Scientist: The target is a cupin domain protein from Hungatella, possibly just one domain of it.

Target: MIGMMLGQIERGQSSPTINTLWKIATGLKIPLSLLLEEQSSEYTIAAAEEQNVILEDNGRMKAYPIFAYDPIRSVESFYITFEPDCKHTSDKHNDGVEEQVFVLHGSLQLVLNGKTIIVTENQAIRFHADIPHEYNNPFADSCTVYDMIFYSKNEK

Starting binder: MEEVLRRVGRALSKATPEQLEAVAELLAEEFGEDGERMLREVRRAGNLSRKARVISEFVYRALN

Backbone model:
């Protein structure tokens, strides 16, 4: 199957799906077969990796991608650390976005539409992230959270 | 198809900004104005996660 598909691409006889995947593989400089082969896996283990970190507030906020955005399930997740005195205002313009934040360590100050909410260790908050919000750590200890972001699906 | 899109998402999440832009440029060549809009959005995105999400959403729509 893979060998036949590659031959069809070389002869300009591939389907629109295969052409699209080929362009992705080309841009990423990976073999097309990495995208096409089924991997039998009932589970995936992921970790916070320094090479993937997203830095905000001069490095006081470190967001580590855990599970990448999945357009079928419309979700992604991050492991996030907030050093003392961290202040971060999030974008608010994605209609229908919901976040669920579980505090693994320390305490998080969430400012949601001007209201201050303190979420402490082993608590979680679910909120409408399509309204103005800030993530702050005004406390002496670092704060660590797991953040799941649920994007709205377009209908159907 | 779901597993293919998940593999695409995982591959995109490990890419450099230059690789993400290269993917968007190659896709834009095939999809006219929709592809050009996606490319502009990728270039405008402020972080890698957002760039990857824009591409992933576009690929999903293009394949469905």
């Amino acid at each position: 199957m893979i060998g036949m598909m590659l031959g069809q691409i070389e002869r300009g006889q591939s389907s629109p799906t295969i052409n699209t995947l080929w362009k992705i593989a080309t841009g990423l400089k990976i073999p097309l077969s990495l995208l096409l082969e089924e991997q039998s896996s009932e589970y995936t283990i992921a970790a916070a990796e320094e090479q993937n970190v997203i830095l905000e507030d001069n490095g006081r906020m470190k967001a580590y991608p855990i599970f990448a955005y999945d357009p079928i399930r419309s979700v992604e997740s991050f492991y996030i650390t907030f050093e003392p005195d961290c202040k971060h205002t999030s974008d608010k313009h994605n209609d229908g976005v919901e976040e669920q934040v579980f505090v693994l360590h320390g305490s998080l100050q969430l400012v949601l539409n001007g209201k201050t909410i303190i979420v402490t260790e082993n608590q979680a908050i679910r909120f409408h992230a399509d309204i103005p919000h800030e993530y702050n750590n005004p406390f002496a200890d670092s704060c660590t959270v797991y953040d799941m972001i649920f994007y709205s699906k377009n209908e159907k | 198809m779901e597993e293919v899109l998940r593999r695409v998402g995982r591959a995109l999440s490990k890419a450099t900004p230059e690789q993400l832009e290269a993917v968007a440029e190659l896709l834009a060549e095939e999809f006219g104005e929709d592809g050009e809009r996606m490319l502009r959005e990728v270039r405008r995105a402020g972080n890698l996660s957002r760039k990857a999400r824009v591409i992933s959403e576009f690929v999903y729509r293009a394949l469905n």

What is the site like?

Colleague: It joins a largely hydrophobic helical patch, including I24, L28 and L35, to the Y69–R73 loop and nearby strands. Nothing here is measured; structures and binding effects are computational predictions.

Scientist: How does G9A/E30L alter the interaction?

Colleague: It is predicted to be enhanced, making this mutant the incumbent. In helix 1, A9 reaches target P71, which glycine did not. In helix 2, L30 trades a salt bridge to target K23 for packing against target N19 and T20. Added nonpolar contact may outweigh the lost charge pair.

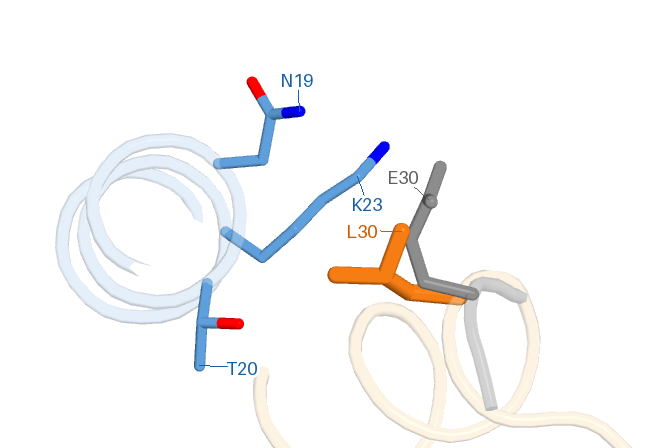
E30L beside target N19, T20 and K23, with the old side chain gray, the new orange and target residues blue. In every panel, a dashed line is a polar contact in that particular model; a bond that most other predictions lack is treated as absent in the text.

Scientist: Is binding lower or higher after N47D/S49G?

Colleague: Lower, by prediction. The binder's loop residue N47 rests on target I54, and S49 grazes the target's strands. Neither replacement keeps a steady contact, and glycine may also loosen helix 4.

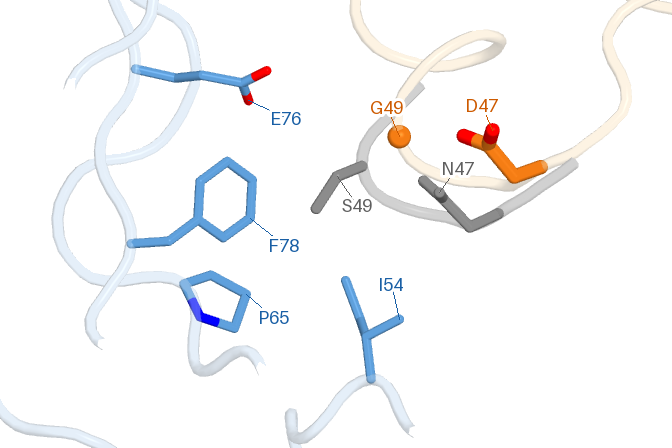
S49G and N47D near target I54, P65, E76 and F78.

Scientist: If we make R6N/L63F, do we lose affinity?

Colleague: Yes, predicted affinity falls. Helix 1 loses R6's salt bridge to target D70 and its packing on target I72. In helix 4, F63 adds target L21 to its neighbors, apparently without compensating.

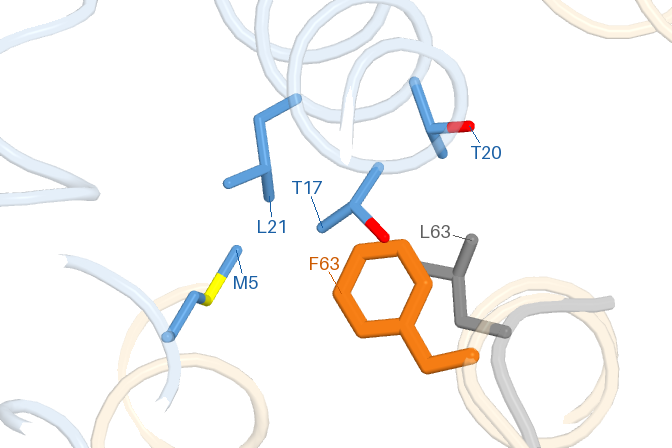
L63F with target T17, T20 and L21.

Scientist: Does R7L/A11E gain or lose affinity?

Colleague: It is expected to lose affinity. L7 still meets target L35 but cannot make arginine's hydrogen bonds to the backbone of target L35, L36 and E37. E11 reaches target I30 and L34, probably poor company for a charge.

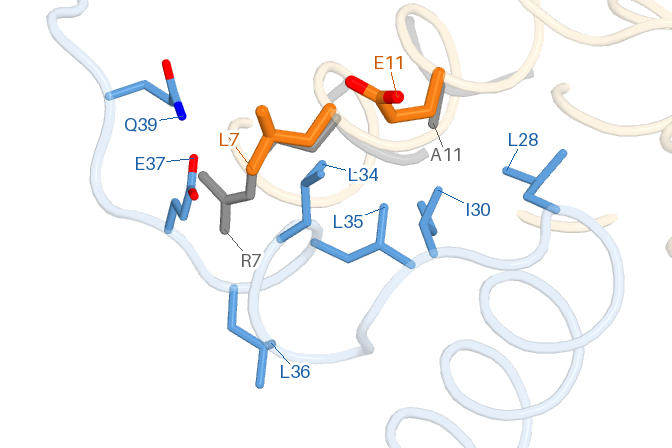
R7L and A11E near target I30, L34, L35, L36 and E37.

Scientist: What does Q19E/L27D do to the interaction?

Colleague: The prediction is that it diminishes. In helix 2, E19 loses glutamine's hydrogen bond to the target L28 backbone, plausibly because a carboxylate cannot donate one. D27 gives up leucine's hydrophobic packing on target I24.

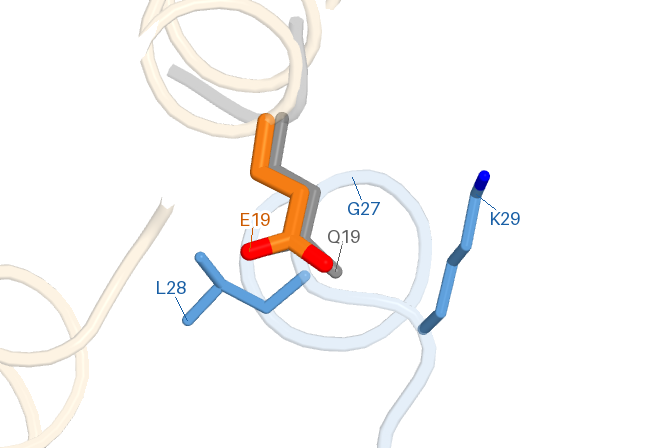
Q19E beside target G27, L28 and K29.

Scientist: Is binding lower or higher with A15Q/R53K?

Colleague: Computed binding is lower. Q15, in a binder loop, settles against target L28 while binder Q19 loses its hold there. In helix 4, K53 still lies against target Y69 and Y151 but lacks arginine's hydrogen bond to the latter.

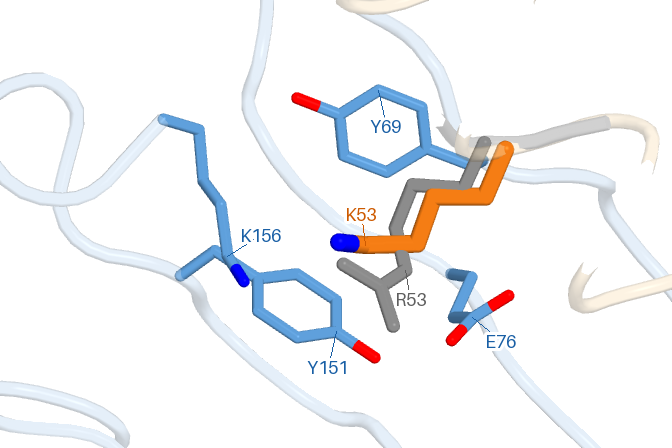
R53K with target Y69, E76 and Y151.

Scientist: Does R6N/S13V cost affinity?

Colleague: Yes, in the model. V13 adds packing against target P65 and A68, but N6 again forfeits the salt bridge to target D70. Two setbacks sharing that edit suggest the long, positive side chain matters.

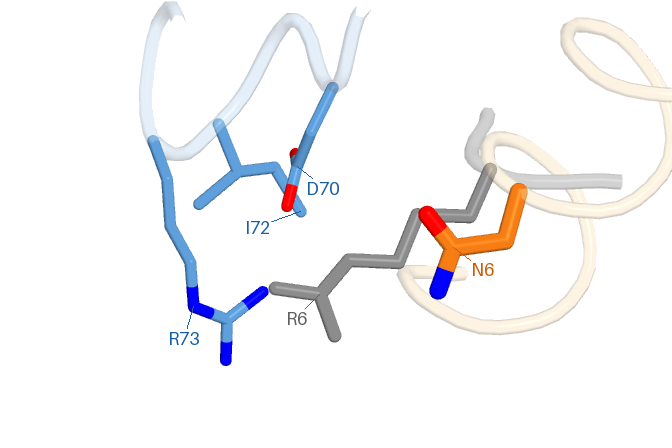
R6N near target D70, I72 and R73.

Scientist: Does R7I/S56F gain or lose affinity?

Colleague: It suffers a large predicted loss, with no reliable bound arrangement to inspect. Isoleucine cannot reproduce R7's hydrogen bonds, and phenylalanine might crowd target Y69 where the small S56 fits. Both explanations are guesses.

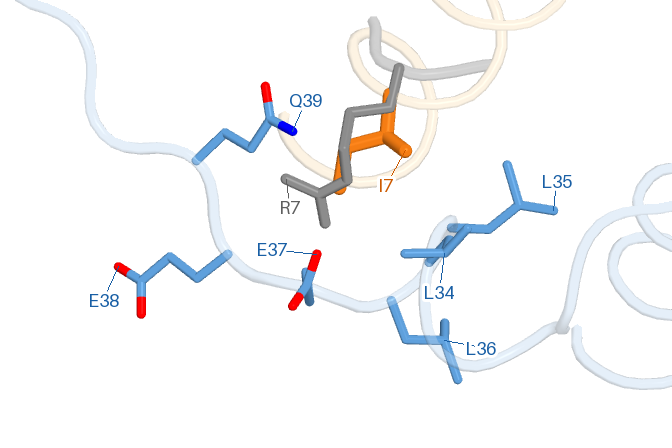
R7I near target L35, L36 and E37.

Scientist: How does F31Y/R50E affect the interaction?

Colleague: The modelled interaction is essentially unaltered, so the incumbent stays. Y31 keeps the ring against target T20 and adds a hydrogen bond to it, while E50 loses the salt bridge to target D91. The effects may cancel, or both may be minor.

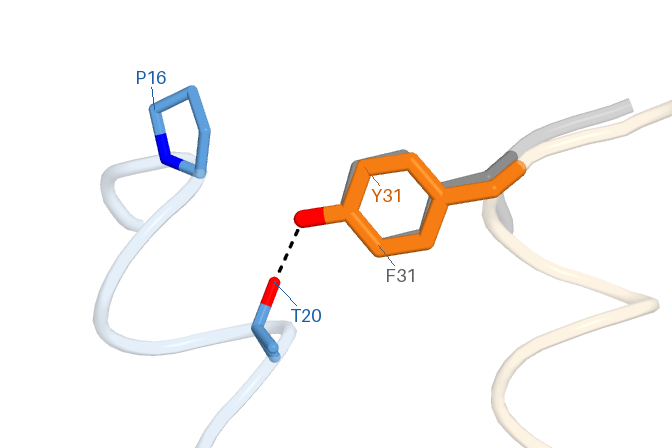
F31Y beside target P16 and T20.

Scientist: Is binding lower or higher after A11F/E57Q?

Colleague: Higher, as computed, and this becomes the incumbent. Alanine scarcely reaches the target's helical patch, whereas F11 packs against target I30, L34 and L35. Q57 rests on target Y69 as glutamate did. Covering the hydrophobic patch seems the likelier cause, though neither edit appears alone.

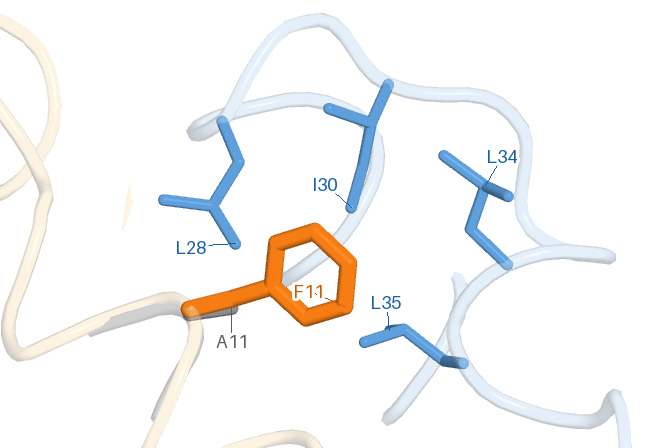
A11F among target L28, I30, L34 and L35.

Scientist: If we make L5K/L27M, do we lose affinity?

Colleague: Yes, a drop is predicted. K5 gives up leucine's nonpolar contact with target I72. M27 keeps target I24 and adds T20 and K23, so suspicion falls more on the lysine.

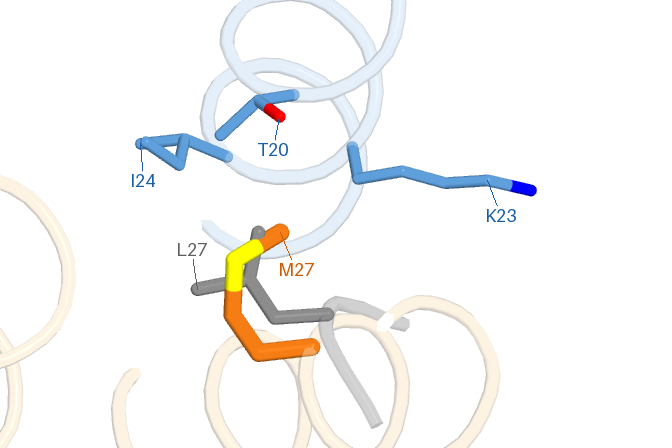
L27M against target T20, K23 and I24.

Scientist: Does A9L/Y60F gain or lose affinity?

Colleague: Predicted affinity falls sharply, and the binder has no dependable placement. In the incumbent, A9 and helix 4's Y60 both touch target P71. Leucine may be too bulky there, or tyrosine's hydroxyl may matter; the contacts cannot decide.

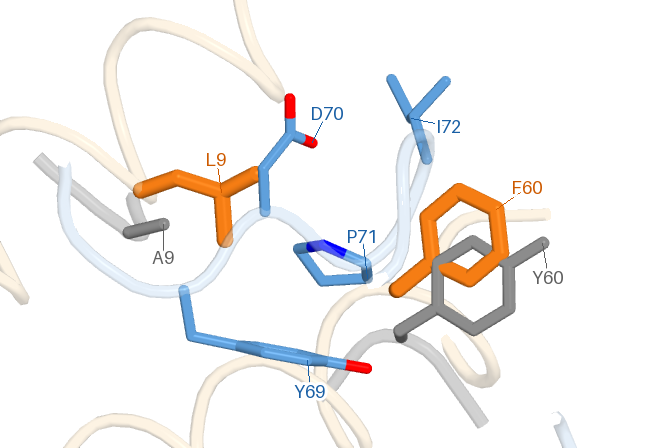
Y60F and A9L near target Y69, D70, P71 and I72.

Scientist: How does R6A/Y60R change the interaction?

Colleague: It is greatly diminished in the prediction. A6 loses the salt bridge to target D70. R60 finds the target's K153 backbone and E155 but leaves target I72, as does binder L5. The new polar contacts apparently cannot replace that grip on the loop.

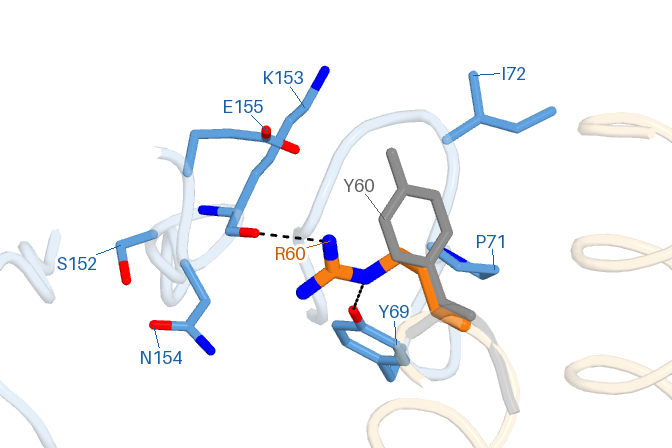
Y60R with target P71, I72, K153 and E155.

Scientist: Is binding lower or higher after R50Y/R53K?

Colleague: It is expected to be lower. Y50 loses the salt bridge to target D91. K53 lacks both the hydrogen bond to target Y151 and the incumbent's salt bridge to target E76. Since the earlier mutant lacking R50 held level, I suspect K53.

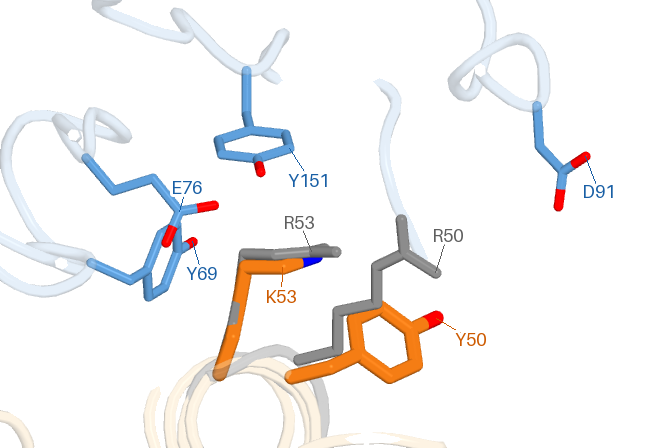
R53K and R50Y near target Y69, E76, D91 and Y151.

Scientist: Do we lose affinity with A9E/F11L?

Colleague: Yes, predicted affinity falls a long way. L11 touches target L28 instead of the three residues phenylalanine covers. E9 presses against target A68, Y69 and P71, while binder L5 and V8 lose contacts, as though helix 1 were displaced.

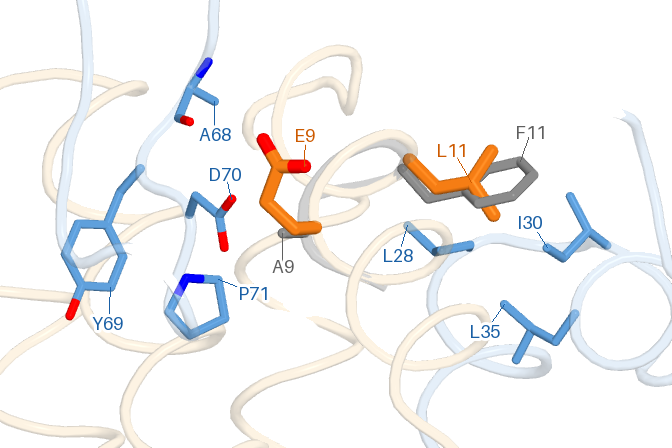
F11L and A9E near target L28, I30, L35, A68, Y69 and P71.

Scientist: Does Q19N/R53K gain or lose affinity?

Colleague: It loses affinity in the model. Binder N19 preserves glutamine's contacts with target L28, while K53 again misses the polar bonds to target E76 and Y151. This strengthens the inference that arginine's branched, hydrogen-bonding tip matters beyond its charge.

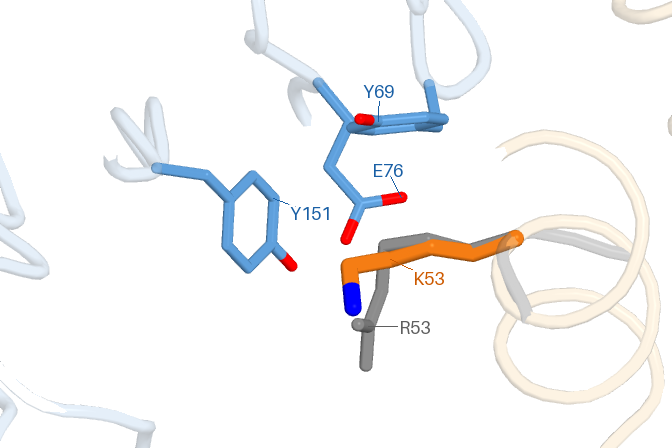
R53K beside target Y69, E76 and Y151.

Scientist: How does V8T/E29D alter the interaction?

Colleague: The predicted interaction is about the same, and neither edit is kept. T8, similar in shape to valine, holds target I24 but loses target L35. In helix 2, D29 gives up only a glancing contact with target K23.

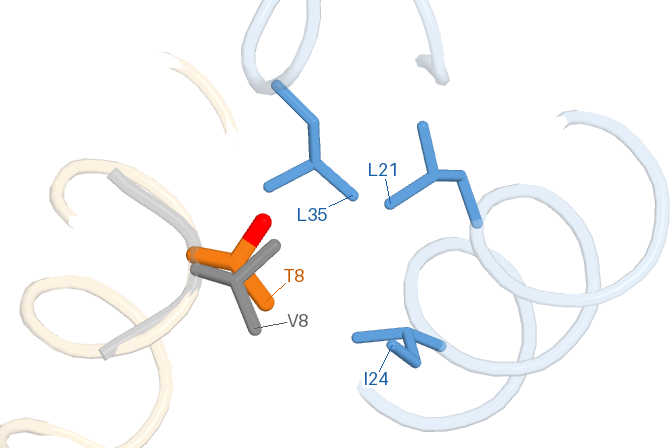
V8T with target L21, I24 and L35.

Scientist: Is binding lower or higher after E29D/S49N?

Colleague: Higher, by prediction, and both edits are kept. Where serine only grazes the strands, N49 packs against target P65 and F78 and hydrogen-bonds to target E76. D29 has no steady target contact, so the longer polar side chain at 49 is the probable source.

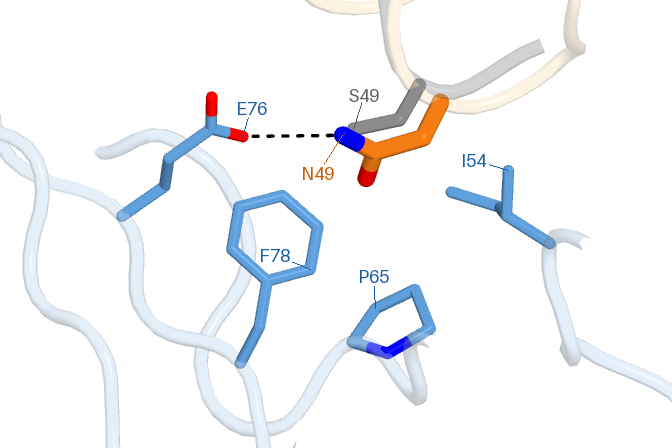
S49N among target I54, P65, E76 and F78.

Scientist: Which design is best overall?

Colleague: That last mutant, carrying G9A/A11F/E29D/E30L/S49N/E57Q. It is predicted to bind far better than the start, with a confidently modelled interface.

Final binder: MEEVLRRVARFLSKATPEQLEAVAELLADLFGEDGERMLREVRRAGNLNRKARVISQFVYRALN

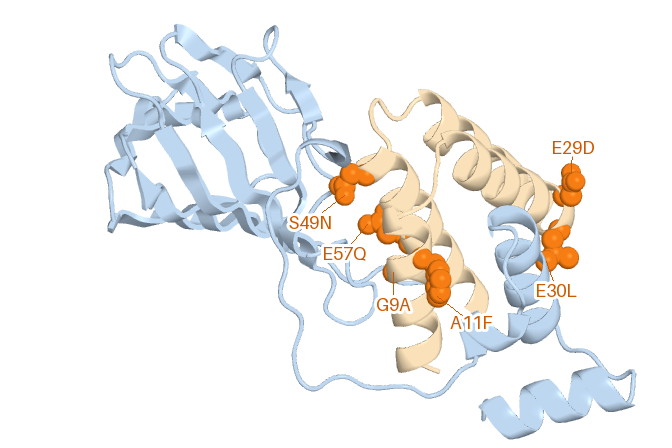
The final complex, with the target pale blue, the binder pale orange and side chains that differ from the start as orange spheres.

Scientist: So what does this target want from a binder?

Colleague: Paired edits leave individual credit uncertain, but the predictions favor nonpolar cover of its helical patch: a large aromatic at binder position 11 and leucines at 27 and 30. Against the target's P71 and I72, they favor binder L5, a small A9 and the ring of Y60.

They also favor well-placed polar groups on the binder: R6 for target D70, R7 and a side-chain amide at 19 for the target backbone, N49 for target E76, and R53 for target E76 and Y151. Binder positions 29 and 50 look more forgiving.

They argue against charges at binder positions 5, 11 and 27, bulk at 9, and replacing R6, R7, R53 or Y60, even with a close chemical relative.